# Fitting a nanobody to a helix-turn-helix protein

A small helical protein offers a binder an awkward chemical mixture. At this site, charged side chains that are comfortable in water lie beside greasy and aromatic ones, and a binder has to cover the second kind without stranding the first. The target was a DNA-binding helix-turn-helix protein from Bacillota, possibly a single domain of it, and the binder was a nanobody of 121 residues.

Target sequence: MCKADYTENVKLAILWSVIKLKNRVQELRKQRRLSQSELADAVEVTRQTIISLENGKYNASLMLAHKIARYFDLTIEEVFLFEEDE

Starting nanobody: QVQLVESGGGSVQAGGSLRLSCAASGYTDSILAMAWFRQAPGKGDERVAVIYVRDGSTNYADSVKGRFTISQDNAKNTVYLQMNSLKPEDTALYYCASRGLKPISEGYANWGQGTQVTVSS

Computed backbone of the complex, before any changes:
């Protein structure tokens, strides 16, 4: 990993720790007609984790965000919104 | 277990059309997505189209947008790939694949044997 890539990864980690990110997980799940339990099973977390993520009470770990994005055939940025000024 | 059987491959002249079919059997209720992949000589696999079977949404590779259409019949057991305006570059072995709820390595778990498409200039 080059130095520039390391710096960007550190910025993303800081963002994950201090702000709540908006996400499209509920929208995408409902669009695919999946239950919360079905999505939870697919990405190997509890149903409660999916509920908390959808309700904005929980920022997904990077690995979970990756699994969810890949499950929907989208990029992380298409699912988890890094909106300026929110 | 899901079994997938492709049909409809063959030879056509450039500009022609073909329709591929993929019939699924077995535990088809587990299927969330059906996709067509192709492998041309000297190239890696390319996913050309996917359909998400519960809602009918689709996605296409840029190389086939506007020319290929993926669709499903009776919601569950057969998907089609309508290939129009065929080019010699579309010559490939075309595979059907399915993806279920549980991600096996976050990929497609079931594959057909493939059907050859040859487009002559």
């Amino acid at each position: 990993m080059c130095k520039a890539d390391y710096t960007e990864n550190v910025k993303l980690a800081i963002l994950w720790s201090v702000i709540k990110l908006k996400n499209r997980v509920q929208e995408l799940r409902k669009q695919r007609r999946l239950s919360q339990s079905e999505l939870a099973d697919a990405v190997e977390v509890t149903r409660q984790t999916i509920i908390s993520l959808e309700n904005g009470k929980y920022n997904a770990s990077l690995m979970l965000a990756h699994k969810i994005a890949r499950y929907f055939d989208l990029t992380i940025e298409e699912v988890f919104l890094f909106e300026e000024d929110e | 277990q899901v079994q997938l059987v492709e049909s409809g491959g063959g030879s056509v002249q450039a500009g022609g059309s073909l329709r591929l079919s993929c019939a699924a059997s077995g535990y088809t209720d587990s299927i969330l997505a059906m996709a067509w992949f192709r492998q041309a000589p000297g190239k890696g696999d390319e996913r050309v189209a996917v359909i998400y079977v519960r809602d009918g949404s689709t996605n296409y590779a840029d190389s086939v947008k506007g020319r290929f259409t993926i669709s499903q019949d009776n919601a569950k057991n057969t998907v089609y790939l309508q290939m129009n305006s065929l080019k010699p570059e579309d010559t490939a072995l075309y595979y059907c694949a399915s993806r279920g709820l549980k991600p096996i390595s976050e990929g497609y778990a079931n594959w057909g044997q493939g059907t050859q498409v040859t487009v002559s200039s």

Every structure and outcome here is a computed prediction, with no binding measurement behind it. Residues are numbered sequentially along each chain, not by an antibody scheme. A script chose the mutations, all in the nanobody, and each mutant was compared with its parent, the best design up to that point. The starting nanobody had no reliably modelled position on the target.

1. Y52E, in CDR2, sent predicted binding downward. Neither the parent nor the mutant could be placed with confidence, so there were no contacts to explain the cost of trading an aromatic ring for an acid. The tyrosine stayed.

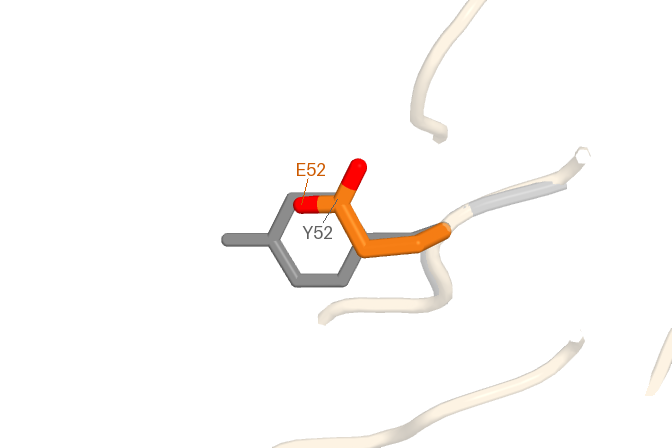
Y52E, with no target residue near enough to draw; close-ups show the old side chain in gray, the new one in orange and target residues in blue. Here and below, any dashes link polar atoms that lie close in one sampled model; only those that persist from model to model count as bonds in the text.

2. Introducing P103Y in CDR3 gave an improvement in predicted binding. The model now found a credible pose, with Y103 resting against the target's E44. Tyrosine offers a broad surface and frees the backbone from proline's ring, and either might have helped the loop settle. This mutant became the parent.

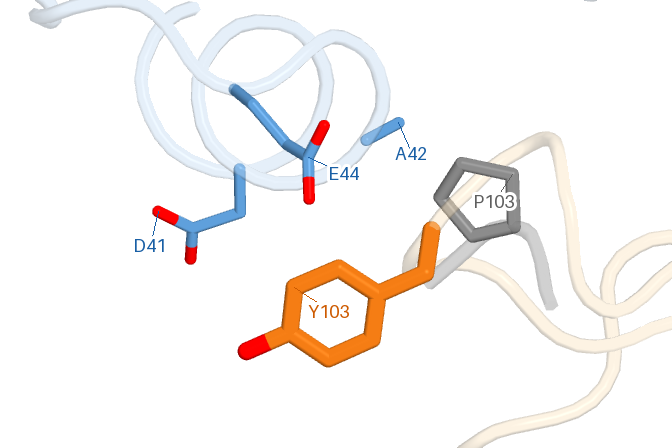
P103Y with target residues D41, A42 and E44.

3. According to the structural model, Y52I greatly decreased binding. In the parent, Y52 lay against the target's R32 and hydrogen-bonded to its D73; with isoleucine, no dependable pose remained. A branched aliphatic side chain has neither a flat face for arginine nor a hydroxyl for aspartate, and this mutant could not tell those losses apart.

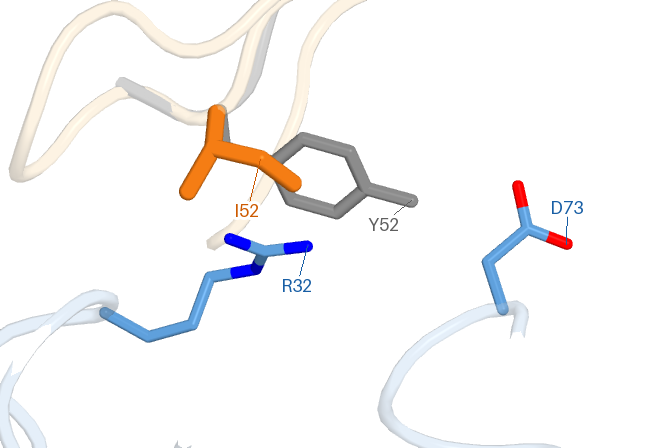
Y52I with target residues R32 and D73.

4. D55P/L101D sharply weakened predicted binding. D55, in CDR2, had touched the target's Q31 and formed a salt bridge with its R32, while the backbone of L101, in CDR3, had hydrogen-bonded to target Y71. The mutant could not be confidently docked. Removing one acid, constraining the backbone and adding another acid all came together, so the blame could not be divided.

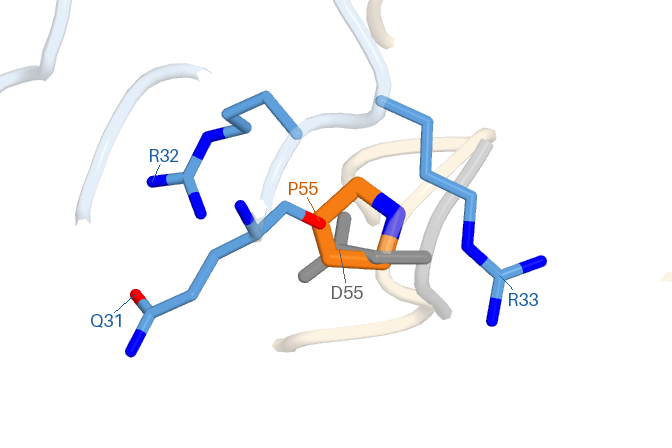
D55P with target residues Q31, R32 and R33.

5. L32F, in CDR1, was likely an improvement in modelled binding. The leucine had reached only Y71 on the target, whereas phenylalanine reached R32, L34 and Y71. The larger, flatter side chain apparently spanned a patch formed by two separate stretches of the target chain. F32 was carried forward.

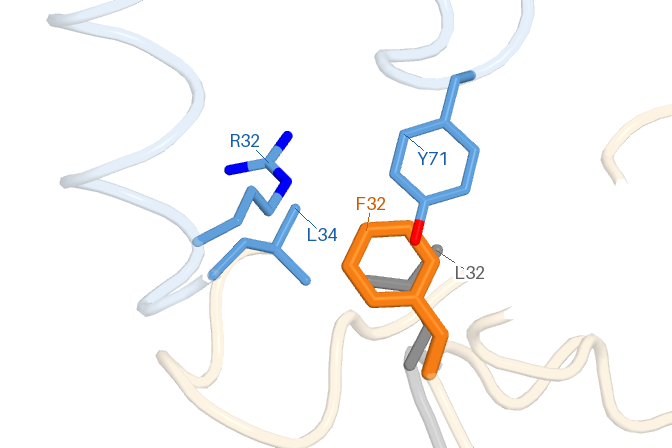
L32F with target residues R32, L34 and Y71.

6. Incorporating D55S was predicted to reduce affinity steeply. The parent's aspartate had sat against target Q31 and R32, pairing with the arginine's charge, and the serine mutant had no trustworthy pose. Serine is also small and polar, which suggested that the position needed aspartate's charge or particular shape.

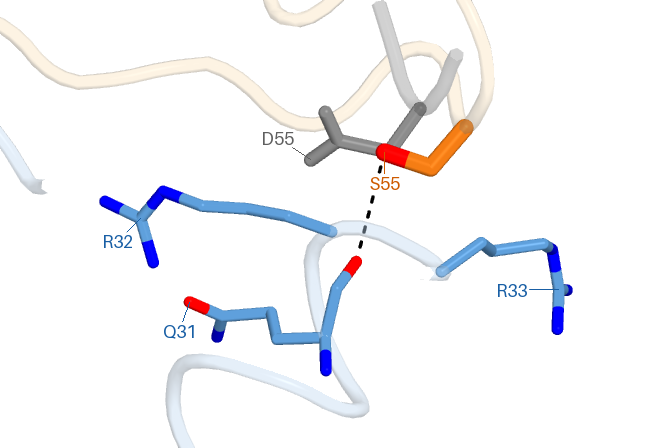
D55S with target residues Q31, R32 and R33.

7. For I104E, in CDR3, the direction of predicted binding was downward. I104 had nestled against target K67, R70 and Y71 and shared a backbone hydrogen bond with A42. Glutamate kept no lasting contact, and the nanobody's Y103 left target E44. An acid might seem a natural partner for lysine and arginine, but their long stems are hydrocarbon, and isoleucine probably suited that surface better.

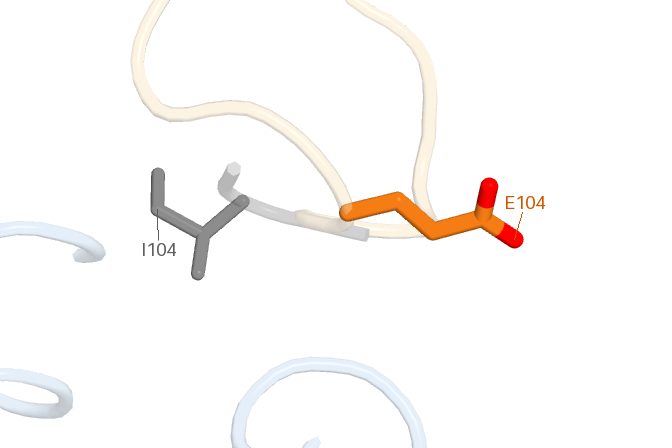
I104E, with no target residue near enough to draw.

8. Introducing V50Y in CDR2 brought a decline in predicted binding. Valine had only grazed the target's D73, and tyrosine did no more. Elsewhere, the nanobody's Y52 lost its hydrogen bond to D73, Y103 left target E44, and I104 lost its backbone bond to target A42. The extra bulk seemed to disturb the fit while adding nothing.

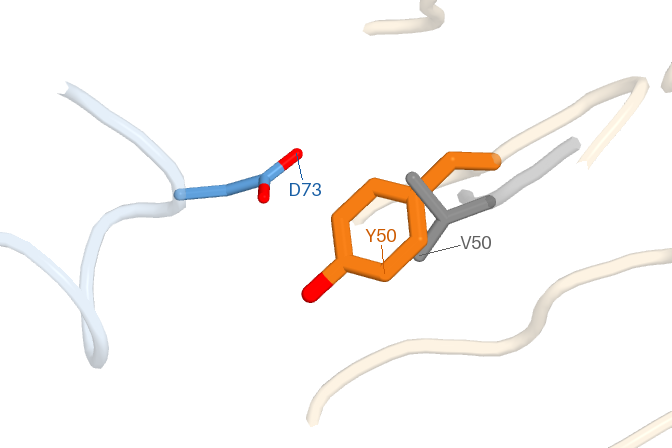
V50Y with target residue D73.

9. In the structural model, D55W greatly decreased binding. The aspartate's contacts with target Q31 and R32, including the salt bridge, gave way to an uncertain pose. Tryptophan can stack against arginine, but a large neutral residue served no better here than a small one, again pointing to something specific about aspartate.

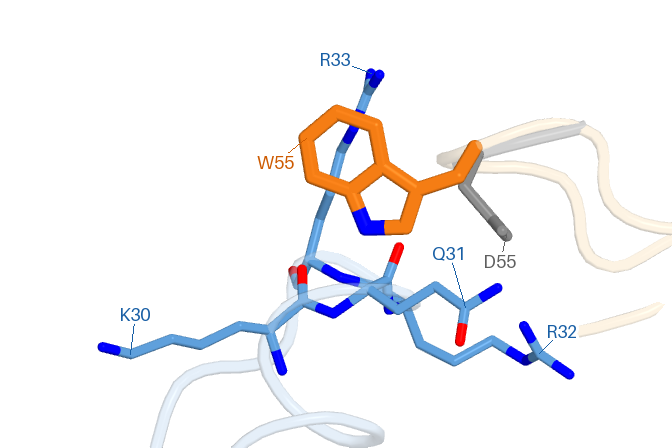
D55W with target residues K30, Q31, R32 and R33.

10. R54D, in CDR2, severely weakened predicted binding. R54 had lain along the target's R33, made hydrogen bonds to it involving both backbones, and formed a salt bridge with target E38. The mutant had no reliable placement. Aspartate is much shorter and would face E38 with a like charge, a plausible reason for the loss.

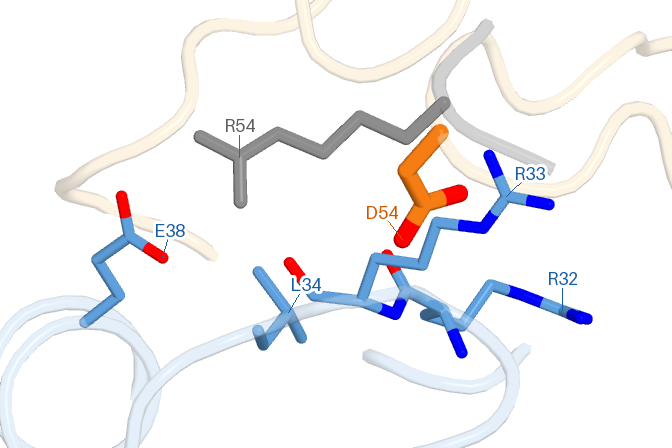
R54D with target residues R32, R33, L34 and E38.

11. D55F/R99M was likely a major setback for modelled binding. Besides D55's salt bridge to target R32, it removed R99 of CDR3, which had leaned on target Y71 and hydrogen-bonded to its backbone. No convincing pose survived. Other replacements of D55 had been damaging alone, so this said little about methionine at 99.

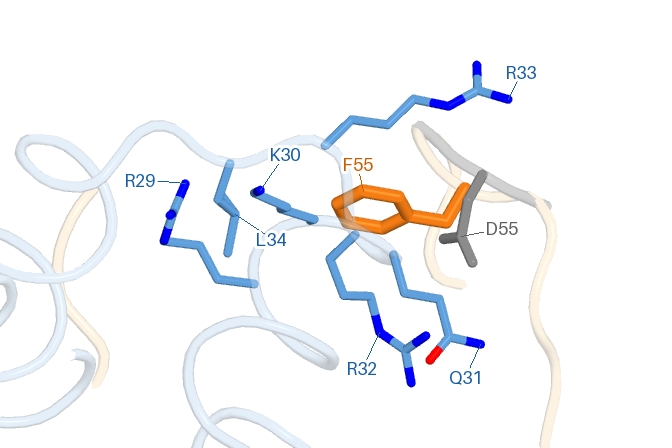
D55F with nearby target residues, including Q31, R32 and R33.

12. Incorporating S105I in CDR3 reduced predicted affinity. Serine had merely brushed target E44, while the isoleucine's backbone hydrogen-bonded to target R70 and the nanobody's L101 reached target E38. In exchange, D55, Y103 and I104 gave up contacts with target R32, E44 and A42, respectively. The interface apparently shifted at a net cost.

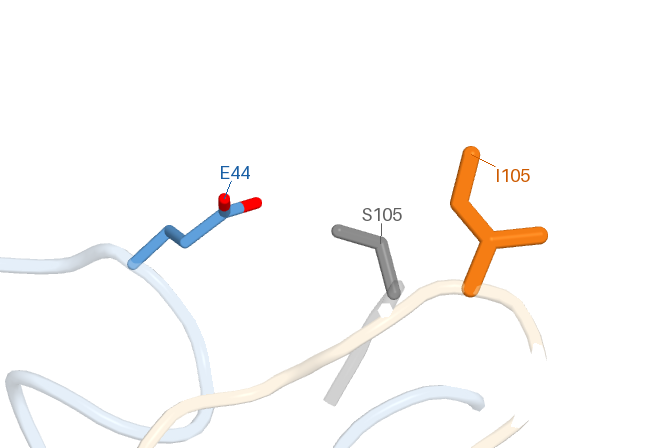
S105I with target residue E44.

13. F32L/R99K moved predicted binding downward. Leucine still met target L34 and Y71 but missed R32. Lysine formed a salt bridge with target D73 in place of arginine's hold on Y71, and the nanobody's D55 and Y103 also lost packing contacts. The new ion pair evidently did not compensate, though undoing L32F might alone have explained the decline.

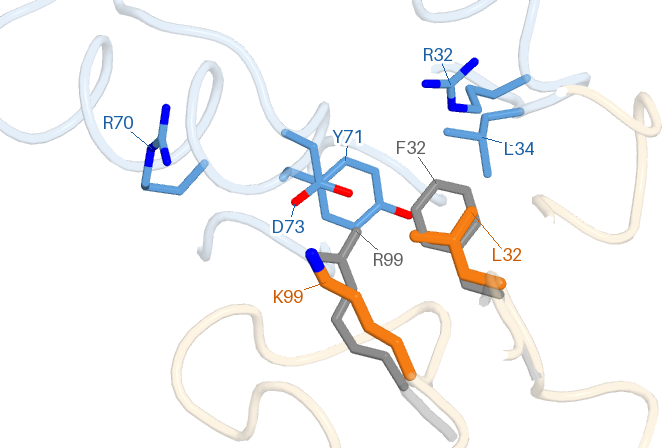
F32L/R99K with target residues R32, L34, R70, Y71 and D73.

14. Introducing Y52F gave an improvement in predicted binding. Without the hydroxyl, the hydrogen bond to target D73 disappeared, but the ring kept its contact with R32 and now fitted against F72 and D73. The nanobody's V50 also closed on D73, N59 bonded to that residue's backbone, and L101 reached target E38. These gains apparently outweighed losing the D55–R32 salt bridge, the Y103–E44 contact and the I104–A42 backbone bond. The ring thus seemed to matter more than the hydroxyl, and this mutant became the parent.

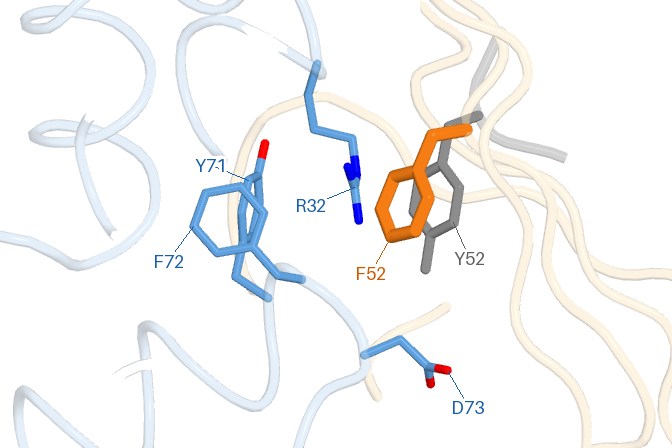
Y52F with target residues R32, Y71, F72 and D73.

15. According to the model, R54W/R99Y decreased binding drastically. R54 had held target R33 and E38, and R99 had held target Y71. With both replaced, the nanobody could not be reliably positioned. Aromatic rings probably could not reproduce arginine's reach and polar bonding, although neither mutation was tested separately.

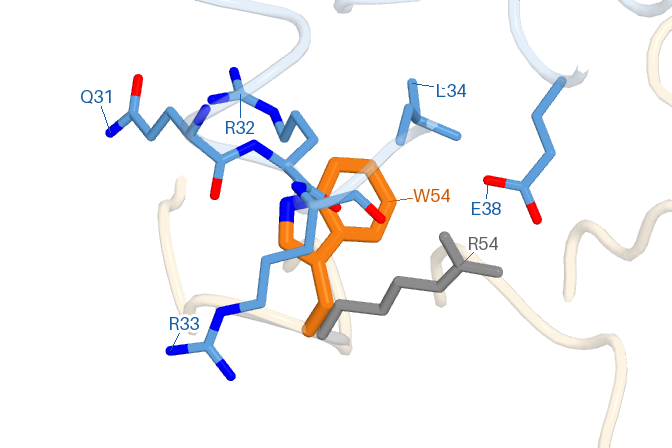
R54W with target residues Q31, R32, R33, L34 and E38.

16. F32V greatly weakened predicted binding. Where phenylalanine had covered target R32, L34 and Y71, valine only skimmed the last two. The nanobody's L101 and Y103 also lost contacts with Y71, despite new ones from R99 to target R70 and from Y103 to target K67. Valine was probably too short to fill the patch.

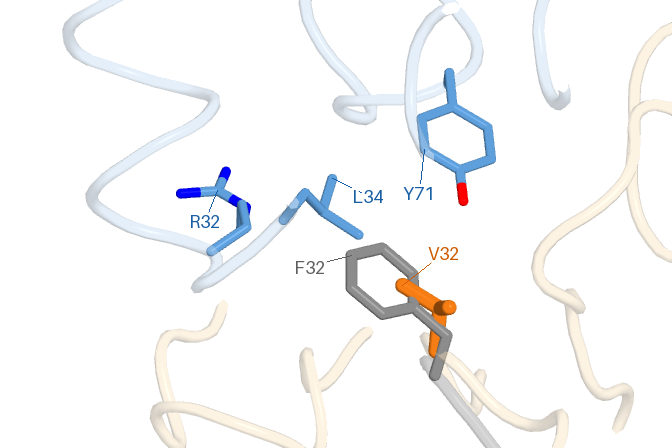
F32V with target residues R32, L34 and Y71.

17. Y103F/E106K, both in CDR3, was likely an improvement in modelled binding. Y103 had by now settled against target A42, R70 and Y71. Phenylalanine kept its backbone hydrogen bond with A42 but turned to target V43 and K67, whose hydrocarbon surfaces may suit a less polar ring. Position 106 made no persistent contact before or after, yet its charge reversal could have contributed. Both mutations were kept, and neither could be credited alone.

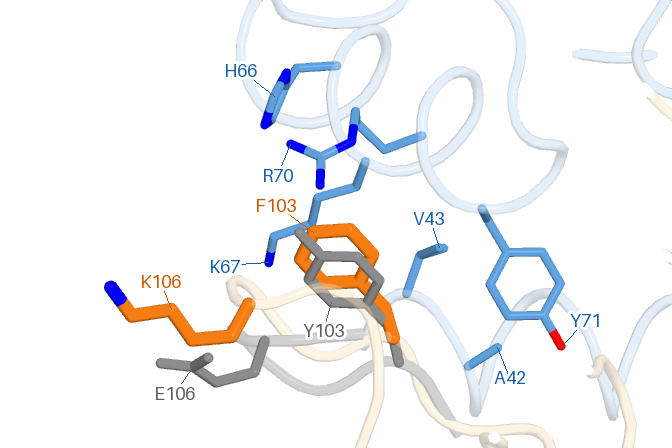
Y103F/E106K with target residues including A42, V43, K67, R70 and Y71.

18. Incorporating F52I was predicted to reduce affinity sharply. The ring had fitted against target R32, F72 and D73, and isoleucine left no dependable pose. Since both residues are nonpolar, aromatic shape looked like the requirement, consistent with the earlier glutamate and isoleucine mutants.

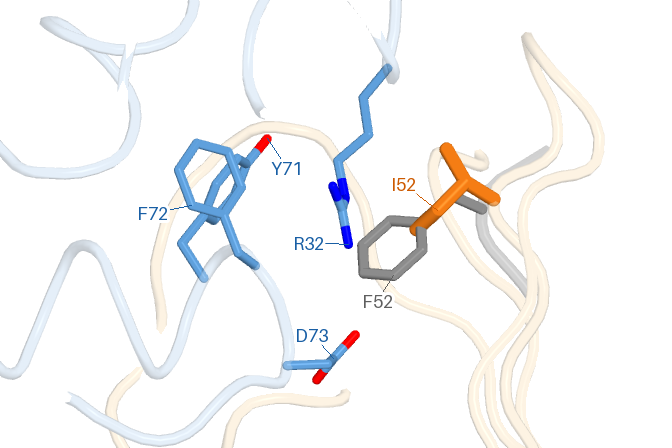
F52I with target residues R32, Y71, F72 and D73.

19. F32W/S57E sent predicted binding far downward. F32 had spanned target R32, L34 and Y71, and S57, in CDR2, had hydrogen-bonded to the same arginine. The mutant could not be placed with any confidence. Tryptophan may have been too large or glutamate too long, but the pair left this unresolved.

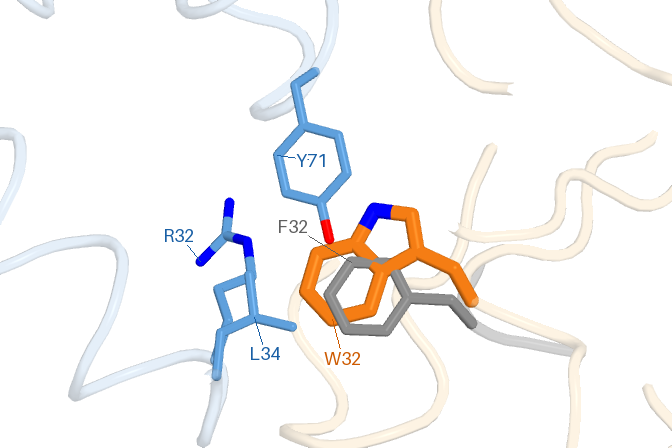
F32W with target residues R32, L34 and Y71.

The best design overall was mutant 17, carrying L32F/Y52F/P103F/E106K relative to the start. Its predicted binding was far better than the starting nanobody's, and its interface was modelled with confidence.

Final nanobody: QVQLVESGGGSVQAGGSLRLSCAASGYTDSIFAMAWFRQAPGKGDERVAVIFVRDGSTNYADSVKGRFTISQDNAKNTVYLQMNSLKPEDTALYYCASRGLKFISKGYANWGQGTQVTVSS

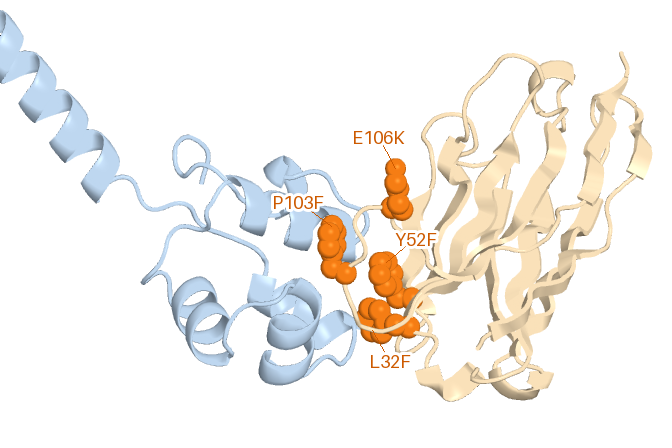
The final complex, with the target in pale blue, the nanobody in pale orange and side chains that differ from the start as orange spheres.

The predictions favored three phenylalanines on the nanobody: F32 across target R32, L34 and Y71; F52 against target R32, F72 and D73; and F103 beside target V43 and K67, its backbone bonded to A42. The evidence was clearest at 32 and 52, since F103 arrived with a second mutation.

Around those rings, the models favored keeping the polar contacts. The nanobody's R54 held target R33 and E38, S57 bonded to target R32, and R99 and the L101 backbone bonded to target Y71. Target D73 was met by a salt bridge from framework R47, hydrogen bonds from N59 and the compact V50. Aspartate was preferred at 55, against target Q31, R32 and R33, although the final design lacked its salt bridge, so that ion pair was probably not the whole explanation.

The predictions argued against smaller aliphatic residues at 32 or 52, acids at 52, 54 or 104, replacing D55, and extra bulk at 50 or 105. They favored a binder that lays well-sized aromatic rings on the target's nonpolar surfaces and keeps its polar partners in place around them.